# A nanobody against a Mucilaginibacter DUF4468 protein

The target was a DUF4468 domain-containing protein from Mucilaginibacter.

Target sequence: MMKYLYVLILLVFYNSSFAQQINGVEGLQIGKTESEVLSALKIDPSVVIDGSLKTMKFIEKNKDKVFKVIYDPLSPLVKSILDSKLDLDASLNKLYIKKCKDAVSYSIPKYEVYGTTLNNIILTFYKGSLIKILTVDSKGDNNQFLAVFESKYGEGEVNESKSVLDACGNYSLSKSNTWKTGDPDILAINVKHDYCIKEDDQPKQVIENRFVIQYSALYEAMLACAKTGETIR

Starting nanobody, numbered sequentially along the chain: QVQLQESGGGLVQAGGSLRLSCVASGRISSFTIMVWFRQAPGKERKFVAAIYDDRTSYAESVKGRFTISRDNAKNTVHLQMNSLKPEDTAVYYCHSFNLEIRPEYWGKGTQVTVSS

The predicted pose of the binder on its target:
């Protein structure tokens, strides 16, 4: 009796204390070098296009190519949403991100992972190591990946909220899934955001998923570097 | 992953002051906007003040009377409310919004009542 209870207690502690490990998705792992990650993606470095000198029209026409990019989290869409949610003065509306010389990002069209396709990937490297995996998906291209990821790791911690009114007079809806990764410095999260914008005075519903695995402390260090670098406008 | 808890509400006479606090259970990212909203009975939530990095913004109705500030060491955002008026009576909500990955978190709110 006592032996079996002790074994059962150990199994419970083992299962509850043995946190799942999430450091990436297959060949895309936090801490890997640029060469290791490009090799895992089967990307020849010679075919990577320098996207910092290209227009968005060019990039969109060449969406099947790999670009080296300067990541800017304050895209026109983000700025539009921010302006509609907050009564910001003009100085706060002019947010600038400067280039960090120790940082580089890649725009990757797709990666086969877990028997499905992960689309629209941005990989950020700081001081030669992968610190962030981001996808931005408003077309449902990653729905199968997210379903498989949730099957593998569960739902994580779920948070749902209604925000302030969007541009169409509706409450925007937010749902986040946050996973325990086994490393307090690594964040794994998906945010689904359902909101309305107006394009040319026409209402347009947007359902956007942002899936992230990042080393948060190093990402903050990279952002601090970016504030002191060359201005990007 | 972030929980927000407001405190510092209460009853105060017109012309008085209150200091609201919002404590976050997780680290506040540098891309996080911390926002105070308020909701009077029967009305929609309205923007009061926001802080992003070292920048602040205020609703016109509170400019010069309210000050938002951040204490990163304590994961805390404050709203110093001076020269309070009866129309400032509302439930005050702390809100976080990350510009990059867009998780939104709301506190449960704290009641502020300003008597004439």
């Amino acid at each position: 009796m006592m032996k079996y209870l002790y074994v059962l207690i150990l199994l419970v502690f083992y299962n509850s204390s043995f946190a799942q490990q999430i450091n990436g998705v297959e060949g895309l792992q936090i801490g890997k070098t640029e060469s290791e990650v490009l090799s895992a993606l089967k990307i020849d470095p010679s075919v990577v296009i320098d996207g910092s000198l290209k227009t968005m029209k060019f990039i969109e026409k060449n969406k099947d190519k790999v670009f080296k990019v300067i990541y800017d989290p304050l895209s026109p869409l983000v700025k539009s949403i921010l302006d509609s949610k907050l009564d910001l003065d003009a100085s706060l509306n002019k947010l600038y991100i400067k280039k960090c010389k120790d940082a580089v990002s890649y725009s990757i069209p797709k990666y086969e992972v877990y028997g499905t396709t992960l689309n629209n990937i941005i990989l950020t490297f700081y001081k030669g190591s992968l610190i962030k995996i981001l996808t931005v998906d408003s077309k449902g291209d990653n729905n199968q990946f997210l379903a498989v990821f949730e099957s593998k790791y569960g739902e994580g911690e779920v948070n749902e909220s209604k925000s302030v009114l969007d541009a169409c007079g509706n409450y925007s809806l937010s749902k986040s899934n946050t996973w325990k990764t086994g490393d307090p410095d690594i964040l794994a999260i998906n945010v689904k955001h359902d909101y309305c914008i107006k394009e040319d005075d026409q209402p347009k519903q947007v359902i956007e998923n942002r899936f992230v695995i990042q080393y948060s402390a190093l990402y903050e260090a990279m952002l601090a570097c970016a504030k002191t670098g060359e201005t990007i406008r | 992953q972030v929980q927000l808890q407001e405190s510092g509400g209460g009853l105060v006479q017109a012309g008085g002051s209150l200091r609201l606090s919002c404590v976050a259970s997780g680290r506040i990212s540098s891309f996080t906007i911390m926002v105070w909203f308020r909701q009077a009975p029967g009305k929609e939530r309205k923007f009061v003040a926001a802080i992003y990095d070292d920048r602040t913004s205020y609703a016109e109705s509170v400019k010069g009377r309210f000050t938002i500030s951040r204490d990163n060491a304590k994961n805390t955002v404050h709203l110093q409310m001076n020269s309070l008026k009866p129309e400032d009576t509302a439930v005050y909500y702390c809100h976080s919004f990350n510009l990059e990955i867009r998780p939104e978190y709301w506190g449960k709110g704290t009641q502020v009542t300003v008597s004439s």

All structures and binding effects described here came from computational prediction, not laboratory measurement.

## The three binding loops

Round 1 combined Phe31Glu in CDR1, Asp53Ser in CDR2 and Tyr105Thr in CDR3, and the predicted complex seemed more loosely bound. Neither this variant nor the starting design settled into a reliable position on the target, so contacts could not explain the loss.

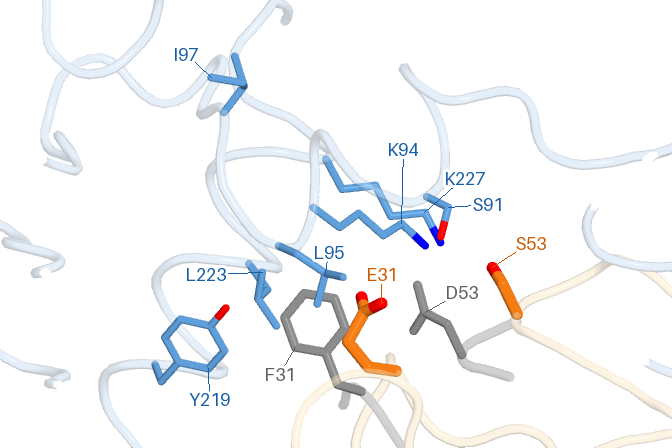
Phe31Glu and Asp53Ser near target Leu95, Leu223 and Lys227, with old side chains gray, new ones orange and target residues blue. Throughout, dashed lines are the polar contacts of just the one model drawn; the text counts only contacts that most of the models share.

Against the starting design, still the template, round 2's Ser57Tyr (CDR2), Phe97Tyr and Tyr105Arg (both CDR3) likely lost on predicted binding. They added hydroxyl-bearing rings and a positive charge, but the placement remained uncertain.

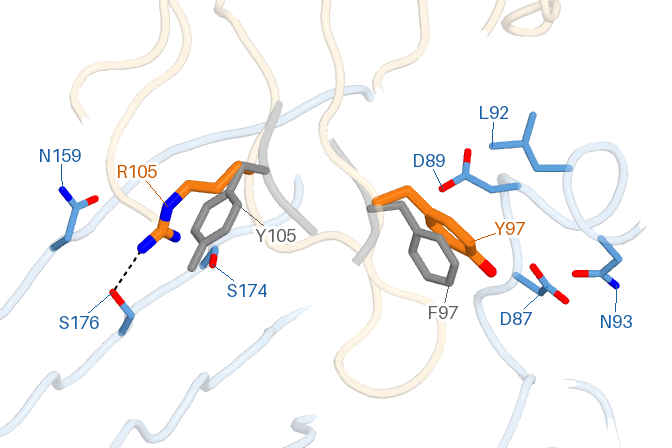
Phe97Tyr and Tyr105Arg with target Asp87, Leu92 and Asn159, the old binder overlaid on the new pose.

In round 3, Tyr52Lys in CDR2 seemed to do little to modelled binding. The tyrosine had no dependable placement, and the flexible lysine only grazed target Leu95. The mutation was not kept.

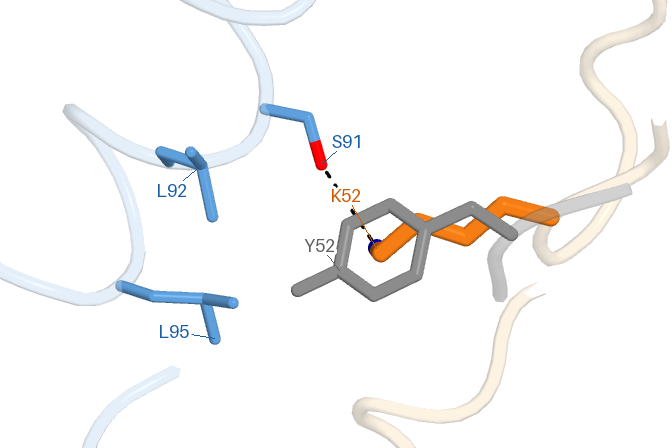
Tyr52Lys beside target Ser91, Leu92 and Leu95.

## CDR3 and the target's strands

With Tyr105Gly in round 4, the modelled complex seemed more loosely bound. Glycine removed the side chain and allowed more backbone freedom, but no trustworthy pose showed which mattered.

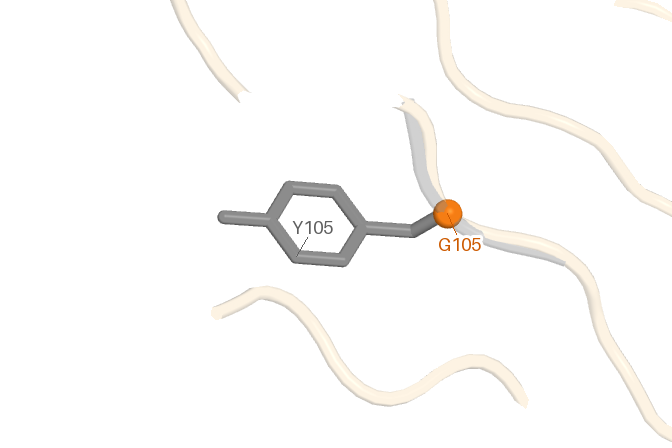
Tyr105Gly, with the old binder overlaid on the new pose and no target residue near enough to draw.

Round 5's Tyr105Lys likely lost to the template on predicted binding, again without a settled interface. Since both lone substitutions fared worse, the tyrosine may have offered something that neither flexibility nor charge replaced.

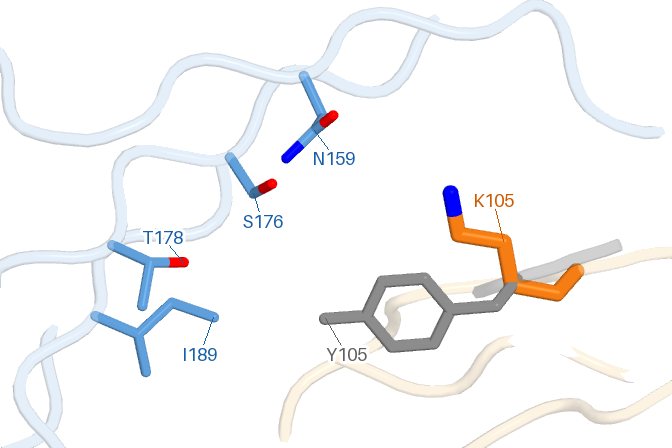
Tyr105Lys near target Asn159, Ser176 and Ile189.

In round 6, Pro103Val seemed to help predicted binding greatly. The proline design had lacked a defined pose, whereas the valine rested against Ile189 and Val191 on a target strand. Valine is hydrophobic, favors an extended backbone and restores the amide hydrogen that proline lacks, so it plausibly improved both loop shape and fit. This variant became the template.

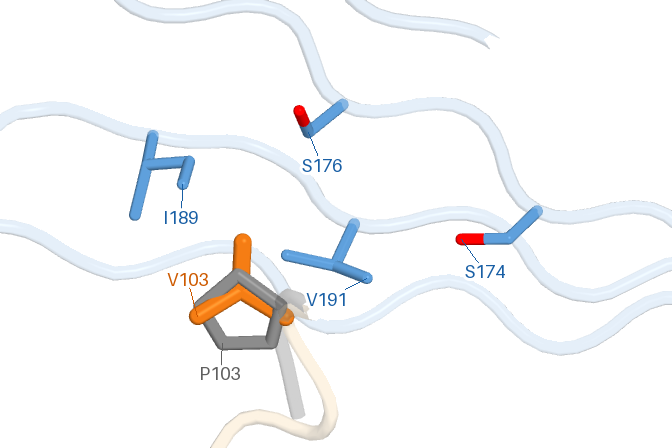
Pro103Val with target Ser174, Ser176, Ile189 and Val191.

With Phe97Trp and Ile101Met in round 7, the predicted complex seemed far more loosely bound. Phe97 had leaned on target Val78, but tryptophan found no lasting partner. Methionine retained isoleucine's contact with target Val212 and also reached Leu187. The nanobody shifted, its Arg102 gaining packing with target His193 and its Glu104 losing packing with Ser174. The larger ring may have fitted poorly, although neither mutation was tested alone.

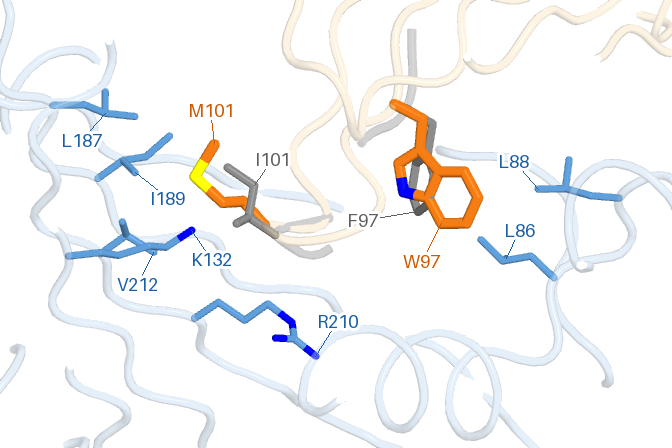
Phe97Trp and Ile101Met with target Leu88, Leu187 and Val212.

## Helical patches and polar contacts

Against the template, round 8's Phe31Leu and Tyr52Lys likely won on predicted binding. Phe31 had touched target Leu92, Leu95, Tyr219 and Leu223; the smaller leucine kept Leu95 and Leu223 and added Pro73. Position 52 exchanged target Leu88 and Ser91 for Leu92. Elsewhere, the nanobody's Arg55 reached target Ser91, and its Trp106 hydrogen-bonded to the backbone of Lys162. Leucine may have suited this hydrophobic patch, but the earlier neutral result for Tyr52Lys came from another template and could not apportion credit. Both mutations were carried forward.

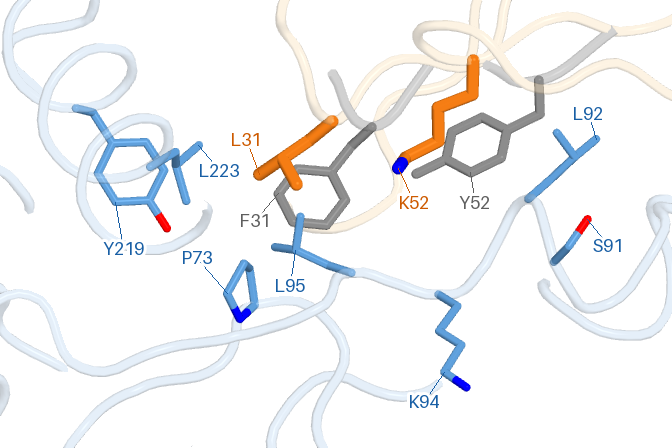
Phe31Leu and Tyr52Lys with target Pro73, Leu92, Leu95 and Leu223.

In round 9, Glu100Tyr and Glu104Tyr in CDR3 seemed to hurt modelled binding severely. Glu100 had formed a salt bridge with target Lys132 and hydrogen bonds with Tyr71 and Tyr219, while Glu104 had hydrogen-bonded to Ser163 and Ser174. With both replaced, no reliable pose survived. Bulky, neutral rings presumably could not reproduce this network of carboxylate contacts.

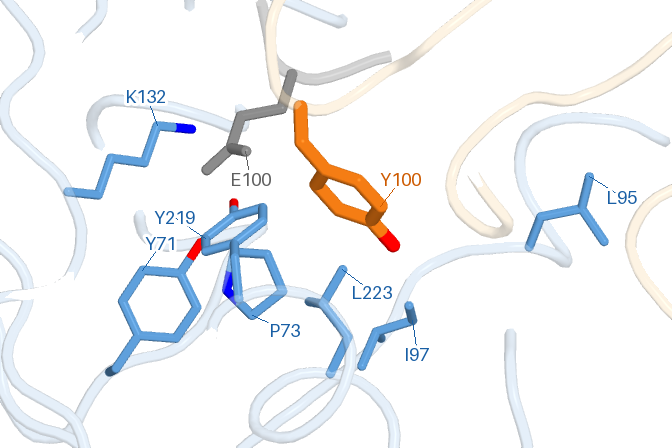
Glu100Tyr among target Tyr71, Lys132 and Tyr219.

With round 10's Leu31Met, Ile101Leu and Tyr105Phe, the computed complex seemed much more loosely bound. Position 31 lost target Pro73 and Leu95, retaining Leu223, while positions 101 and 105 still touched Val212 and Asn159, respectively. The pose moved, separating nanobody Arg55, Leu99 and Glu100 from target Ser91, Leu74 and Leu134. These conservative substitutions preserved hydrophobic character, suggesting that exact shape mattered too.

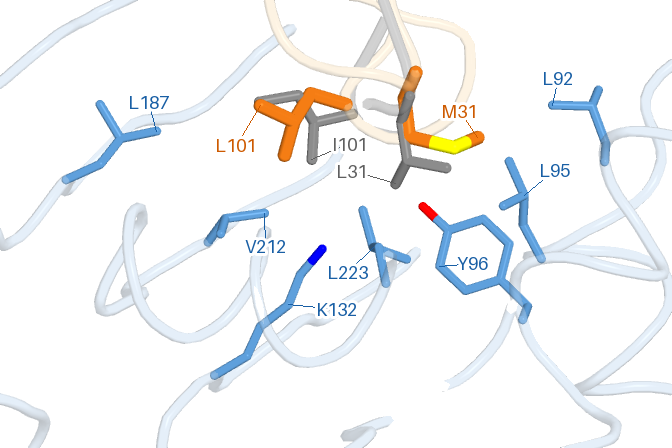
Leu31Met and Ile101Leu with target Leu95, Val212 and Leu223.

Round 11's Ser29Arg (CDR1) and Arg55Ile (CDR2) likely lost to the template on predicted binding. Ser29 had hydrogen-bonded to target Glu220; the longer arginine instead reached Ser216 and Leu187, forming no salt bridge with that acid. Position 55 kept target Ser91 but traded Tyr96 for Leu92. Nanobody Ile101 gained target Ile189, while Glu100 lost Leu134. The new contacts apparently did not repay those surrendered.

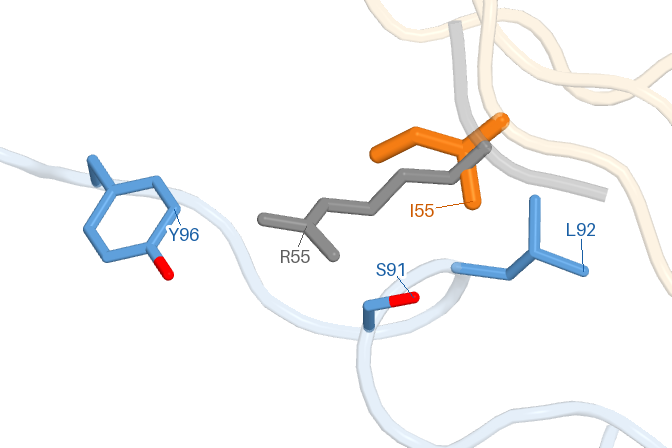
Arg55Ile beside target Ser91, Leu92 and Tyr96.

## Charged positions and the interface flanks

In round 12, Arg55Tyr, Glu100Tyr and Arg102Glu seemed to hurt predicted binding badly. Arg55 had lain against target Ser91 and Tyr96, Glu100 had paired with Lys132, and Arg102 had paired with Asp83 despite sitting near the like-charged Arg210. The variant had no dependable placement, so any relief of that repulsion was apparently outweighed. Glu100Tyr had now appeared in both collapses of an established pose, though never alone.

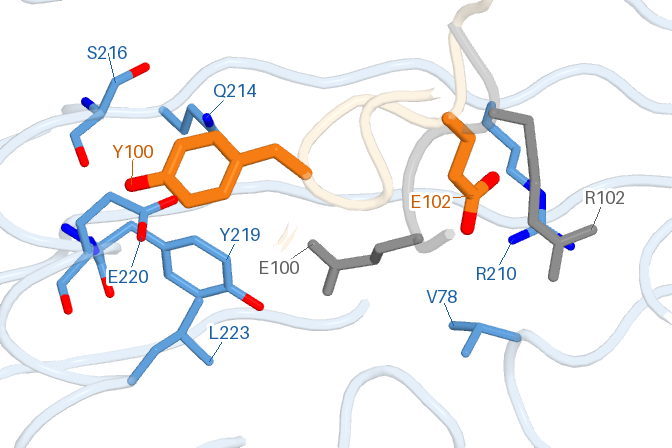
Glu100Tyr and Arg102Glu near target Arg210 and Tyr219, with the variant overlaid on the earlier pose.

With Leu31Ile, Arg55Asn and Glu104Asp in round 13, the modelled complex seemed about as tightly bound. Isoleucine held only target Leu223, and asparagine merely brushed Ser91 and Leu92. Aspartate preserved the hydrogen bonds to target Ser163 and Ser174 and added Ser161, suggesting that a shorter acid could serve here. Nanobody Phe97 gained target Val164, while Ser30 lost its hydrogen bond to Glu220. The template stayed unchanged.

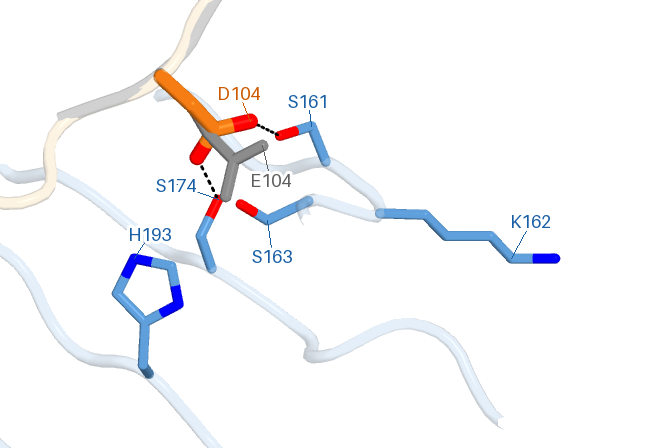
Glu104Asp with target Ser161, Ser163 and Ser174.

Against the template, round 14's Lys52Tyr, Asp53Glu and His95Ile likely won on predicted binding. The restored tyrosine moved from target Leu92 back to Leu88, and the longer acid maintained the salt bridge with Lys227. At the base of CDR3, isoleucine lightly touched target Leu77, where histidine had made no persistent contact. The pose shifted, bringing nanobody Ile33 against target Ile81 and Leu86, and Val35 against Ile81. Nanobody Arg55, Leu99 and Glu100 gave up packing with Ser91, Leu74 and Pro73. The new hydrophobic packing may explain the gain, which belonged to the three mutations together. All were kept.

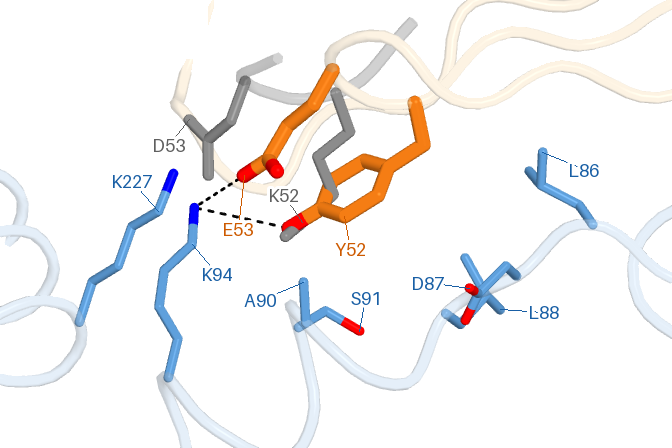
Lys52Tyr and Asp53Glu with target Leu88, Ser91 and Lys227.

## The assembled interface

The round 14 design was the best overall, carrying Phe31Leu, Asp53Glu, His95Ile and Pro103Val. It was predicted to bind far better than the start, with a confidently modelled interface.

Its sequence: QVQLQESGGGLVQAGGSLRLSCVASGRISSLTIMVWFRQAPGKERKFVAAIYEDRTSYAESVKGRFTISRDNAKNTVHLQMNSLKPEDTAVYYCISFNLEIRVEYWGKGTQVTVSS

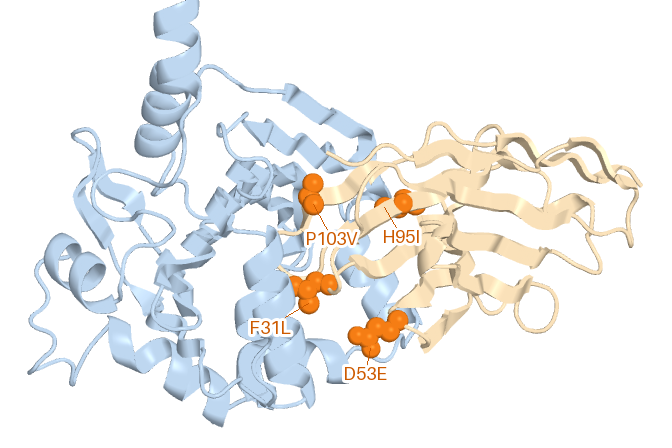
The whole complex, with the target pale blue, the nanobody pale orange and side chains differing from the start as orange spheres.

The predictions favored a CDR3 that mixed hydrophobic and charged side chains. The clearest preference was valine at nanobody position 103, against target Ile189 and Val191. Beside it, Ile101 met target Val212, Glu100 paired with Lys132, Arg102 paired with Glu208, and an acid at 104 bonded to Ser163. Tyr105 lay on target Asn159.

On the flanks, the models favored nonpolar surfaces: nanobody Phe97, Ile33 and Val35 against the target's Leu77–Ile81 helix, Leu31 against Leu223, and Tyr52 against Leu88. Serines at 29 and 30 suited target Glu220, and an acid at 53 suited Lys227.

The predictions disfavored proline at 103 and, in the starting design, glycine or lysine at 105. Evidence from combined mutations only also argued against tyrosine in place of the CDR3 acids, charge reversal at 102, tryptophan at 97 and reshaping Ile101.